# Side-chain changes in a minibinder against a type 1 pili tip component

The target, a type 1 pili tip component from Plasticicumulans lactativorans, has the sequence: MDIRELLHRWQASGADQAPAEKMVVHLSLHDVARVAALADLFPTKTPAAIAAELLSAALDQVEAAFPYVQGQRVIAEDEQGDPIYEDAGLTPRFIDLTKQHSNRLRASRQAGA

The starting minibinder, 64 residues long, is: PEERRRFRRRSGPRLNRQQRQYIRYLRYRLYELKIEGEPDDEFDLWIMKLLRRKLEQVEAEAQQ

Folding the sequences together gives this model.
């Protein structure tokens, strides 16, 4: 992995407009205190940036935690003719729901622009 | 059953058989995204990253 790939990742991340979307949350005193302490330890980060990065990491962990559940429906066959079964777990539904909400949010941006 | 499990080091018991099916599913989904051309929106890129992460996770478990 070279520096050009790293720069591309930074540019792609900036192009997401991640701070453009808002979500209001009510956090416990303890969580707010821990985020503030992290901001003191890593002073180039605001408490909001730390919270956003933590949420993104936690969502990645939620995604990784969804178990595979081999379904009964065959969705394809591989090159040897062996069946490929659908994932009957939550991952495909989570992907579909995420797509639906992403499309809704994008439509709202275009309308507001 | 148990003797087969002991002789099949990489394909440990039930998890390895289900993990093989999952690897085939994940590879098919990744292939499907690739043949539709370059992913040109952030959502397709996210799906590819999610599927690759799961593939890496299950392959790492299969090598234990």
């Amino acid at each position: 992995m070279d520096i050009r790939e790293l720069l591309h990742r930074w540019q792609a991340s900036g192009a997401d407009q991640a701070p453009a979307e808002k979500m209001v949350v009510h956090l416990s005193l303890h969580d707010v205190a821990r985020v503030a302490a992290l901001a003191d330890l890593f002073p180039t980060k605001t408490p909001a940036a730390i919270a956003a990065e933590l949420l993104s990491a936690a969502l990645d962990q939620v995604e990784a935690a969804f178990p595979y559940v081999q379904g009964q429906r065959v969705i394809a066959e591989d090159e040897q003719g062996d069946p490929i079964y659908e994932d009957a777990g939550l991952t495909p539904r989570f992907i579909d729901l995420t797509k639906q909400h992403s499309n809704r949010l994008r439509a709202s941006r275009q309308a507001g622009a | 059953p148990e003797e087969r499990r002991r002789f099949r080091r990489r394909s440990g018991p039930r998890l390895n058989r289900q993990q093989r099916q999952y690897i085939r599913y994940l590879r098919y989904r990744l292939y499907e995204l690739k043949i539709e051309g370059e992913p040109d929106d952030e959502f397709d890129l996210w799906i590819m990253k999610l599927l690759r992460r799961k593939l890496e996770q299950v392959e790492a478990e299969a090598q234990q």

The site has two parts. The binder's first helix lies against target strands and loops carrying Tyr68, Gln70, Ile75 and Ile84, interspersed with acidic residues. Its second helix meets a helical surface, where target Asp60 and Glu63 neighbour the hydrophobic Phe94 and Ile95.

All structures and binding effects described here are computed, not measured. Each variant is built from and compared with the current lead, initially the starting design, and every change is to the binder.

## 1. Position 47

With phenylalanine in place of Ile47, in the second helix, predicted affinity is lower. Both side chains pack against target Ile95, so the ring finds no new partner and may be too bulky for the space.

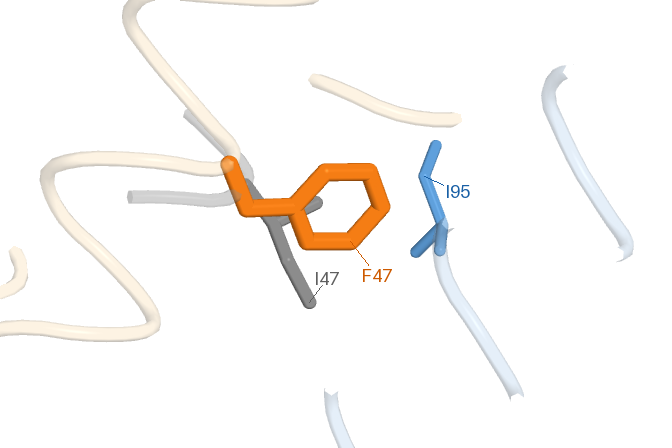
Phenylalanine in place of Ile47 beside target Ile95, with the old side chain gray, the new one orange and target residues blue. In every panel, a dashed line is a polar contact in that particular model; the text follows the consensus of the predictions, so the two can differ.

## 2. Position 25

Asparagine in place of Tyr25, in the first helix, leaves predicted affinity about the same. Packing against target Ile75, Ile84, Glu86 and Asp87 gives way to a hydrogen bond with the backbone of target Tyr85, while binder Arg24 gains a salt bridge to target Asp82. These polar gains may offset the lost ring. The lead keeps its tyrosine.

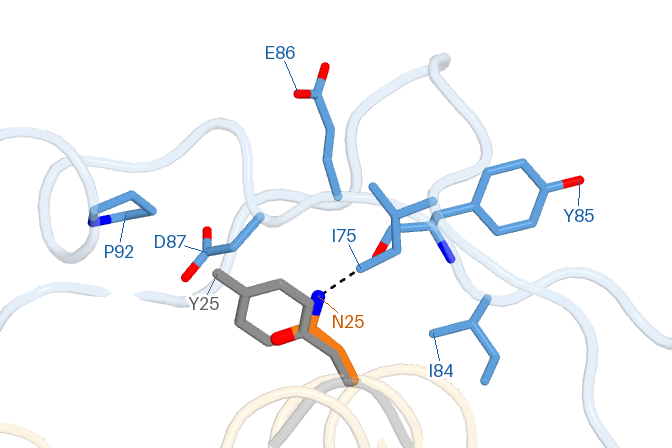
Asparagine in place of Tyr25, with target Ile75, Ile84, Tyr85, Glu86 and Asp87.

## 3. Position 53

Asparagine in place of Arg53, in the second helix, has little effect on predicted affinity and is not retained. Arginine forms a salt bridge with target Asp60, whereas asparagine only grazes target Met1. Binder Lys49 takes over the bridge, which may explain the tolerance.

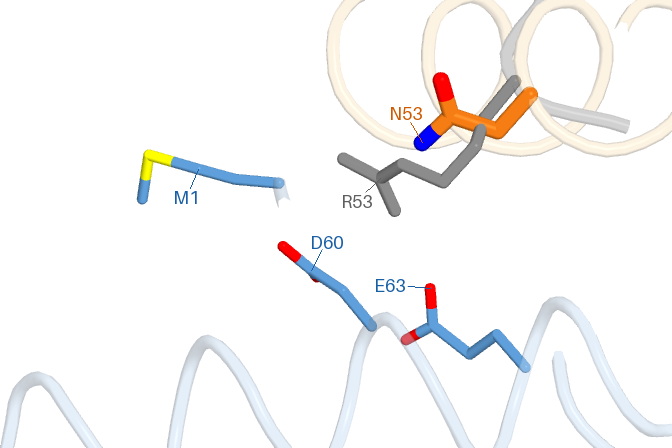
Asparagine in place of Arg53, with target Met1, Asp60 and Glu63.

## 4. Position 46

Predicted affinity is essentially unchanged with arginine in place of Trp46, and the lead stands. This second-helix tryptophan hydrogen-bonds to target Glu63 and packs against it, Phe94, Ile95 and Thr98, while arginine makes no lasting contact. The contacts do not explain why so extensive a loss costs so little.

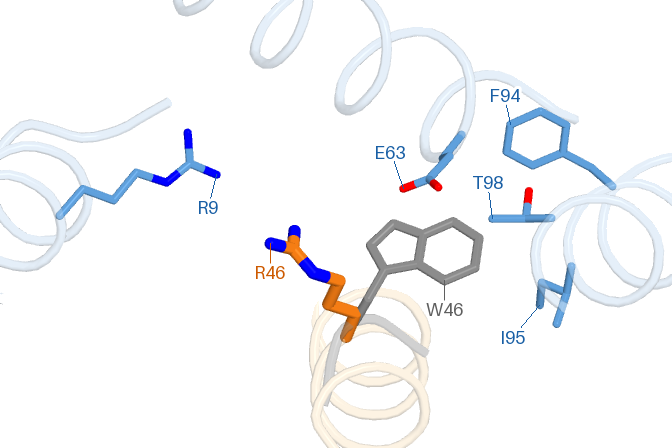
Arginine in place of Trp46, with target Glu63, Phe94, Ile95 and Thr98.

## 5. Positions 22, 25, 43 and 54

Leucine in place of Tyr22, methionine in place of Tyr25, glutamine in place of Phe43 and arginine in place of Lys54 are together predicted to destabilize the complex. In the first helix, Leu22 still meets target Tyr68, while Met25 gains that residue but loses target Ile75 and Glu86. In the second, Gln43 gives up target Ile95 and Thr98 and hydrogen-bonds to Ser102. Arg54 exchanges a hydrogen bond to the target's Glu63 backbone for bonds to Asp87 and Thr91. Removing three aromatic rings may outweigh the polar gains, though no single change can be blamed.

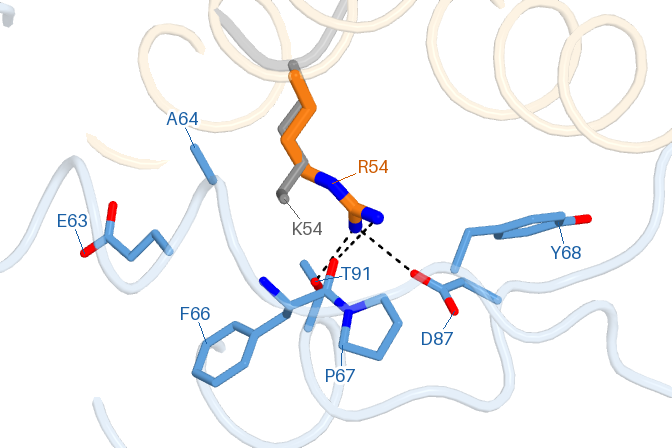
Arginine in place of Lys54, with target Glu63, Phe66, Asp87 and Thr91.

## 6. Positions 28 and 47

Combining proline in place of Tyr28 with valine in place of Ile47 gives about the same predicted affinity, so the lead is unaltered. The first-helix tyrosine covers target Ile75, Ala76 and Ile84, but proline only brushes the last. Valine stays against target Ile95. Either both changes are mild or their effects cancel.

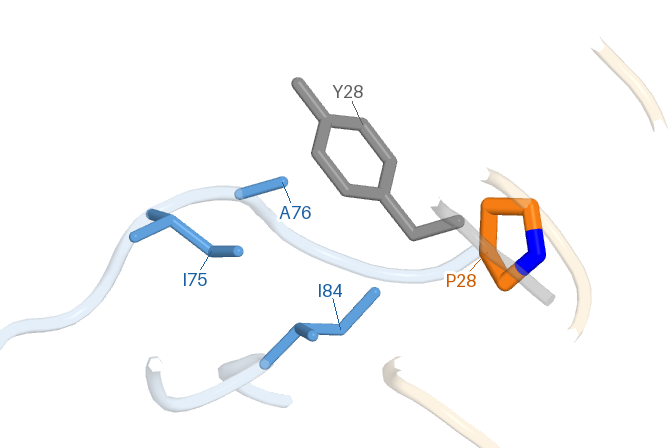
Proline in place of Tyr28, with target Ile75, Ala76 and Ile84.

## 7. Positions 43 and 50

Predicted affinity is lower with histidine in place of Phe43 and alanine in place of Leu50. Both second-helix positions lose target Ile95. Histidine rests on target Lys99 and Ser102, alanine scarcely reaches target Glu63, and binder Trp46 loses its hydrogen bond to that glutamate. Thinner hydrophobic cover around Ile95 is a plausible cause.

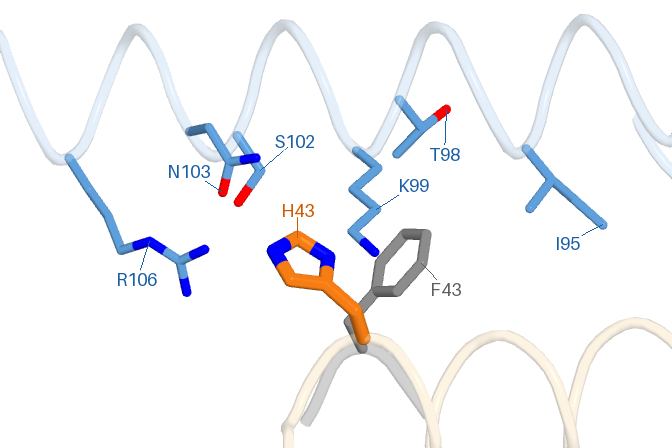
Histidine in place of Phe43, with target Ile95, Thr98, Lys99 and Ser102.

## 8. Position 47

Valine in place of Ile47, on its own, is predicted to stabilize the complex and enters the current lead. The partner remains target Ile95, so the contacts offer no direct explanation. Given the loss with phenylalanine, a smaller hydrophobic side chain may let the helix settle more comfortably. The result also suggests that Pro28 cancelled this benefit in variant 6.

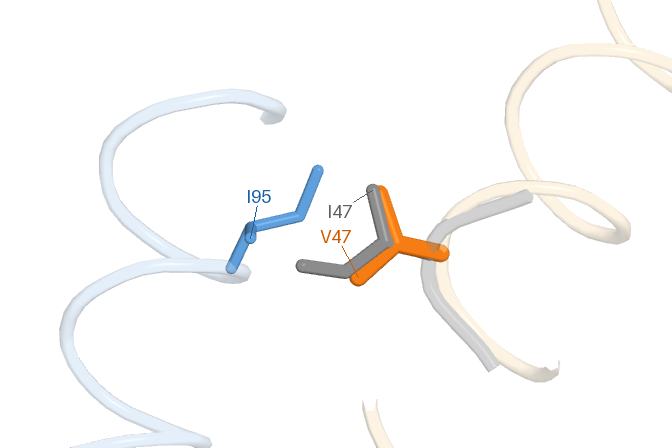
Valine in place of Ile47, beside target Ile95.

## 9. Positions 3 and 54

With lysine in place of Glu3 and glutamate in place of Lys54, predicted affinity is lower. Position 3, in the N-terminal loop, makes no stable target contact either way. Lys54 hydrogen-bonds to the backbone of target Glu63, Ala64 and Phe66 and packs against Thr91, and glutamate loses these interactions. It is the likelier cause, since a carboxylate cannot donate hydrogen bonds to backbone carbonyls.

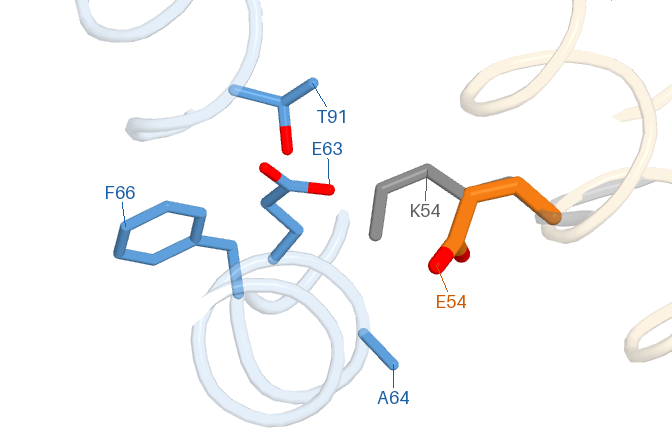
Glutamate in place of Lys54, with target Glu63, Ala64, Phe66 and Thr91.

## 10. Position 53

Tryptophan in place of Arg53 is predicted to destabilize the complex. In the current lead, arginine only skims target Met1, whereas the indole packs against target Asp60, Gln61 and Ala64. Because the uncharged asparagine was tolerated, bulk against this largely polar surface is a better explanation than lost charge.

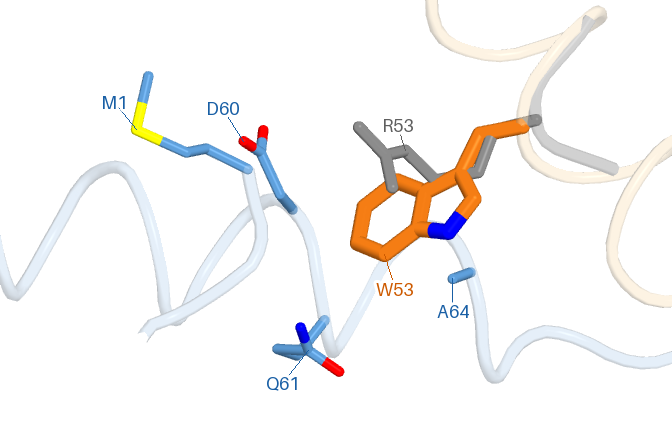
Tryptophan in place of Arg53, with target Met1, Asp60, Gln61 and Ala64.

## 11. Position 3

Glutamine in place of Glu3 makes no appreciable difference to predicted affinity and is set aside. Neither loop residue engages the target. Tolerance of this change fits the view that position 54 caused the loss in variant 9.

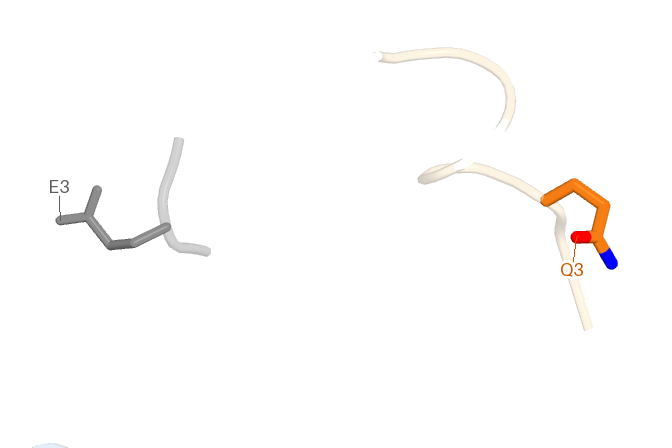
Glutamine in place of Glu3, with the old binder laid onto the new pose and no target residue close enough to draw.

## 12. Positions 50 and 57

Glutamine in place of Leu50 and asparagine in place of Gln57 together give lower predicted affinity. Further along the second helix, position 57 remains in marginal contact with target Ala64. Gln50 keeps target Glu63 but loses Ile95, which points, as variant 7 does, to a need for a sizeable hydrophobic side chain here.

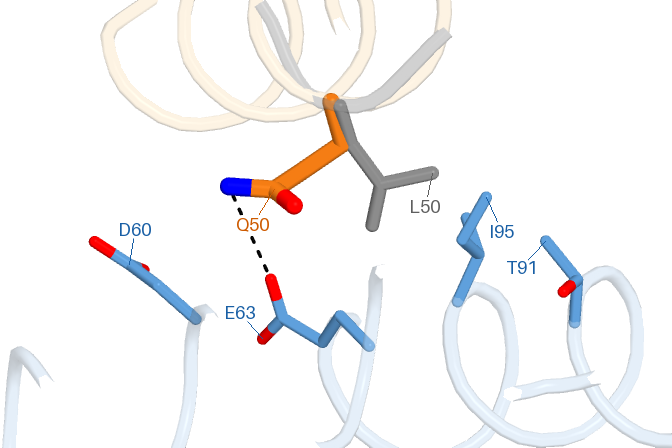
Glutamine in place of Leu50, with target Asp60, Glu63, Thr91 and Ile95.

## 13. Position 54

For proline in place of Lys54, predicted affinity is lower. The hydrogen bonds to the backbone of target Glu63, Ala64 and Phe66 disappear, as does packing against Thr91, although binder Tyr25 gains target Tyr68. The result supports a role for the lysine's amino group, but proline may also distort the helix.

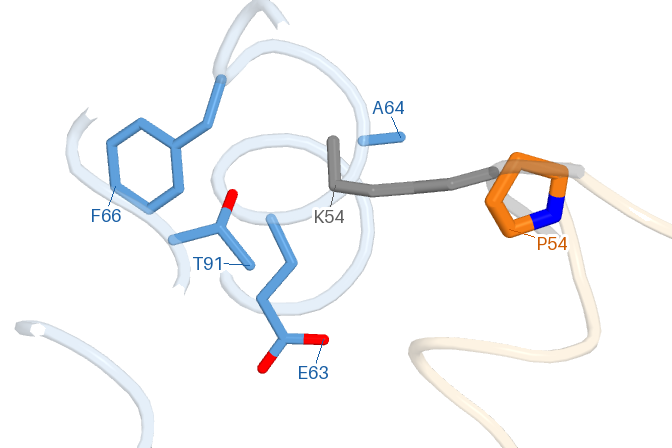
Proline in place of Lys54, with target Glu63, Ala64, Phe66 and Thr91.

## 14. Positions 18 and 21

Histidine in place of Gln18 and serine in place of Gln21, both in the first helix, are predicted to stabilize the complex, and both are carried forward. Gln18 only grazes target Tyr68 and Gln70, while histidine packs against the tyrosine. Gln21 leans on target Gln70, while serine hydrogen-bonds to both residues and packs against Tyr68. A ring and a short hydroxyl side chain appear to suit this aromatic and polar patch, although their contributions cannot be separated.

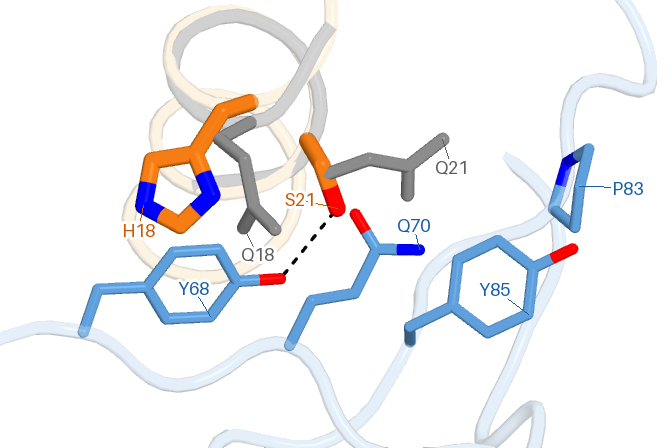
Histidine in place of Gln18 and serine in place of Gln21, with target Tyr68, Gln70, Pro83 and Tyr85.

## 15. Positions 1, 22, 43 and 51

With serine in place of Pro1, glutamate in place of Tyr22, histidine in place of Phe43 and phenylalanine in place of Leu51, predicted affinity is higher. All four changes join the current lead. Position 1 stays clear of the target, and Glu22 preserves packing against target Tyr68. His43 loses target Thr98 but keeps Lys99 and, unlike in variant 7, Ile95. Phe51 extends from the second helix to target Ile95, which leucine does not reach. This added hydrophobic contact is a plausible source of the gain, but it is not tested alone.

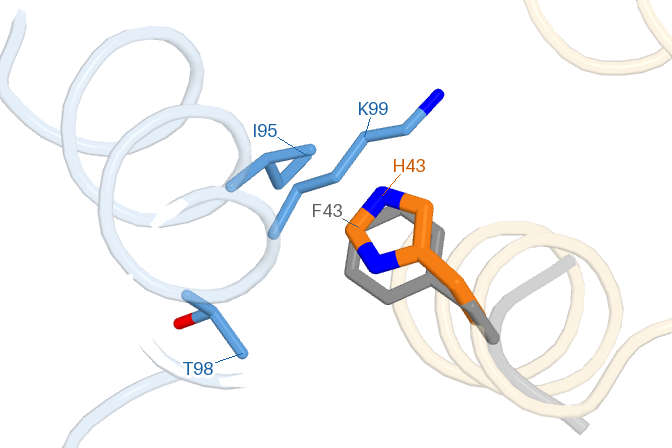
Histidine in place of Phe43, with target Ile95, Thr98 and Lys99.

## 16. Positions 25 and 57

Predicted affinity is much lower with lysine in place of Tyr25 and glutamate in place of Gln57. In the lead, the tyrosine packs against target Tyr68, Ile75, Glu86 and Asp87, and the glutamine lightly touches target Ala64. The variant cannot be placed reliably on the target, so its contacts are unknown. Since Asn25 was tolerated earlier, the new charges may matter more than the missing ring.

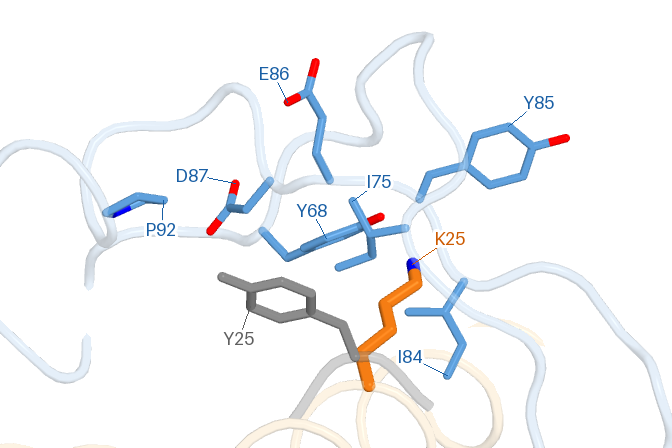
Lysine in place of Tyr25, with target Tyr68, Ile75, Glu86 and Asp87.

## 17. Positions 4, 8, 9 and 57

Lysine in place of Arg4, methionine in place of Arg8, alanine in place of Arg9 and asparagine in place of Gln57 leave predicted affinity about level, and none is kept. The three loop positions remain off the target, and Asn57 still only brushes target Ala64. Binder Arg24 trades its salt bridges with target Asp78 and Asp82 for packing on Asp78 and a hydrogen bond to the Pro83 backbone. Tolerance of Asn57 here further implicates Gln50 in variant 12.

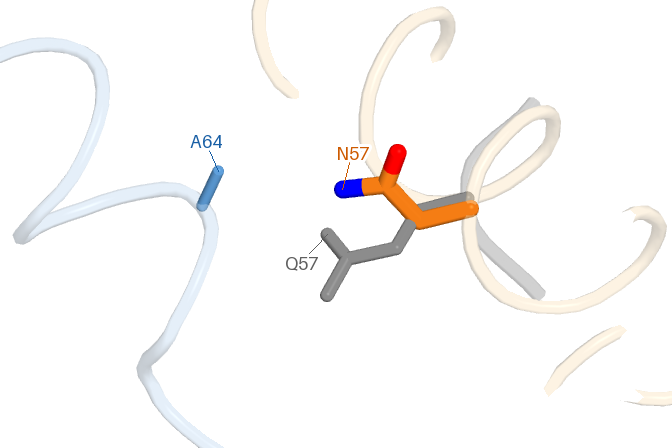
Asparagine in place of Gln57, beside target Ala64.

## 18. Positions 7, 22, 49 and 54

Alanine in place of Phe7, glycine in place of Glu22, asparagine in place of Lys49 and glutamate in place of Lys54 are predicted to destabilize the complex severely. Loop position 7 has no target partner either way. Gly22 nearly loses target Tyr68, and Asn49 gives up a slight contact with target Asp60. Glu54 again forfeits the backbone hydrogen bonds, and binder Arg24 loses both salt bridges. Weakening both helices' contacts at once may account for the size of the loss.

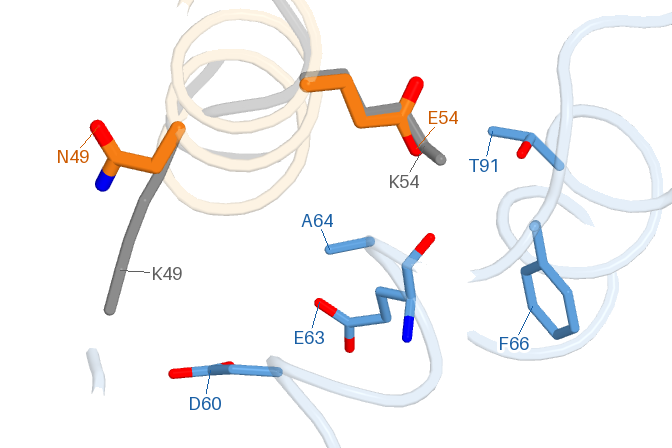
Glutamate in place of Lys54 and asparagine in place of Lys49, with target Asp60, Glu63, Phe66 and Thr91.

## 19. Position 5

Lysine in place of Arg5 is neutral for predicted affinity and is not adopted. The change conserves charge at a loop position with no persistent target contact. Binder Arg53 loses its packing against target Met1, at no evident cost.

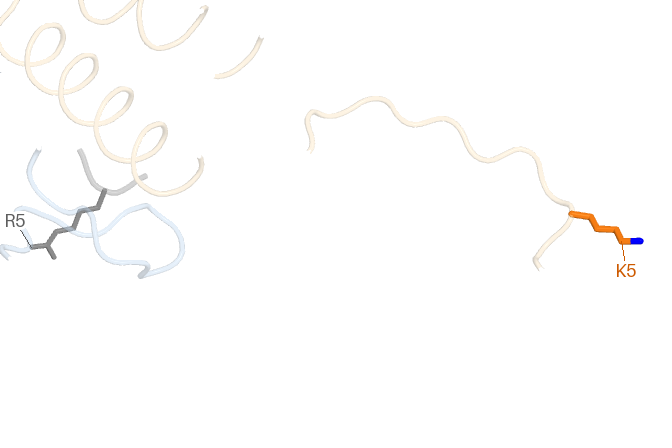
Lysine in place of Arg5, with the old binder laid onto the new pose and no target residue close enough to draw.

## The final design and what the target favors

The best design is variant 15, with the sequence: SEERRRFRRRSGPRLNRHQRSEIRYLRYRLYELKIEGEPDDEHDLWVMKLFRRKLEQVEAEAQQ

It carries Ser1, His18, Ser21, Glu22, His43, Val47 and Phe51. Its predicted affinity is much higher than that of the starting design, and its interface is modelled with confidence.

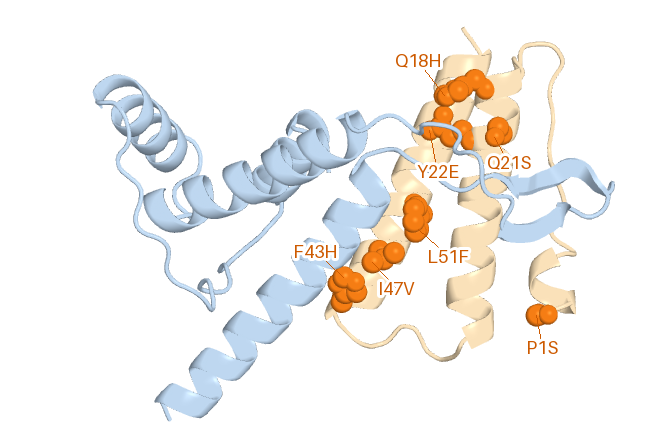
The final complex, with the target pale blue, the binder pale orange and side chains that differ from the start as orange spheres.

On the second helix, the predictions favor well-fitted hydrophobic packing around target Ile95: a small valine at binder position 47, leucine at 50 and, less certainly, phenylalanine at 51. His43 and Trp46 complete this patch, although the tryptophan can be replaced at little predicted cost. Lysine is preferred at 54, where it donates hydrogen bonds to the backbone of target Glu63 and Phe66; every variant replacing it fares worse.

On the first helix, the predictions favor His18 and Ser21 as a pair against target Tyr68 and Gln70, with a side chain at 22 long enough to reach the tyrosine. Tyr25 and Tyr28 cover the patch around target Ile75, though asparagine also serves at 25, and Arg24 pairs with target Asp78 and Asp82. The N-terminal loop appears to contribute little.

The predictions argue against phenylalanine at 47, tryptophan at 53, and proline or glutamate at 54. On the evidence of combined changes, they also disfavor small or polar residues at 50 and the pairing of Lys25 with Glu57.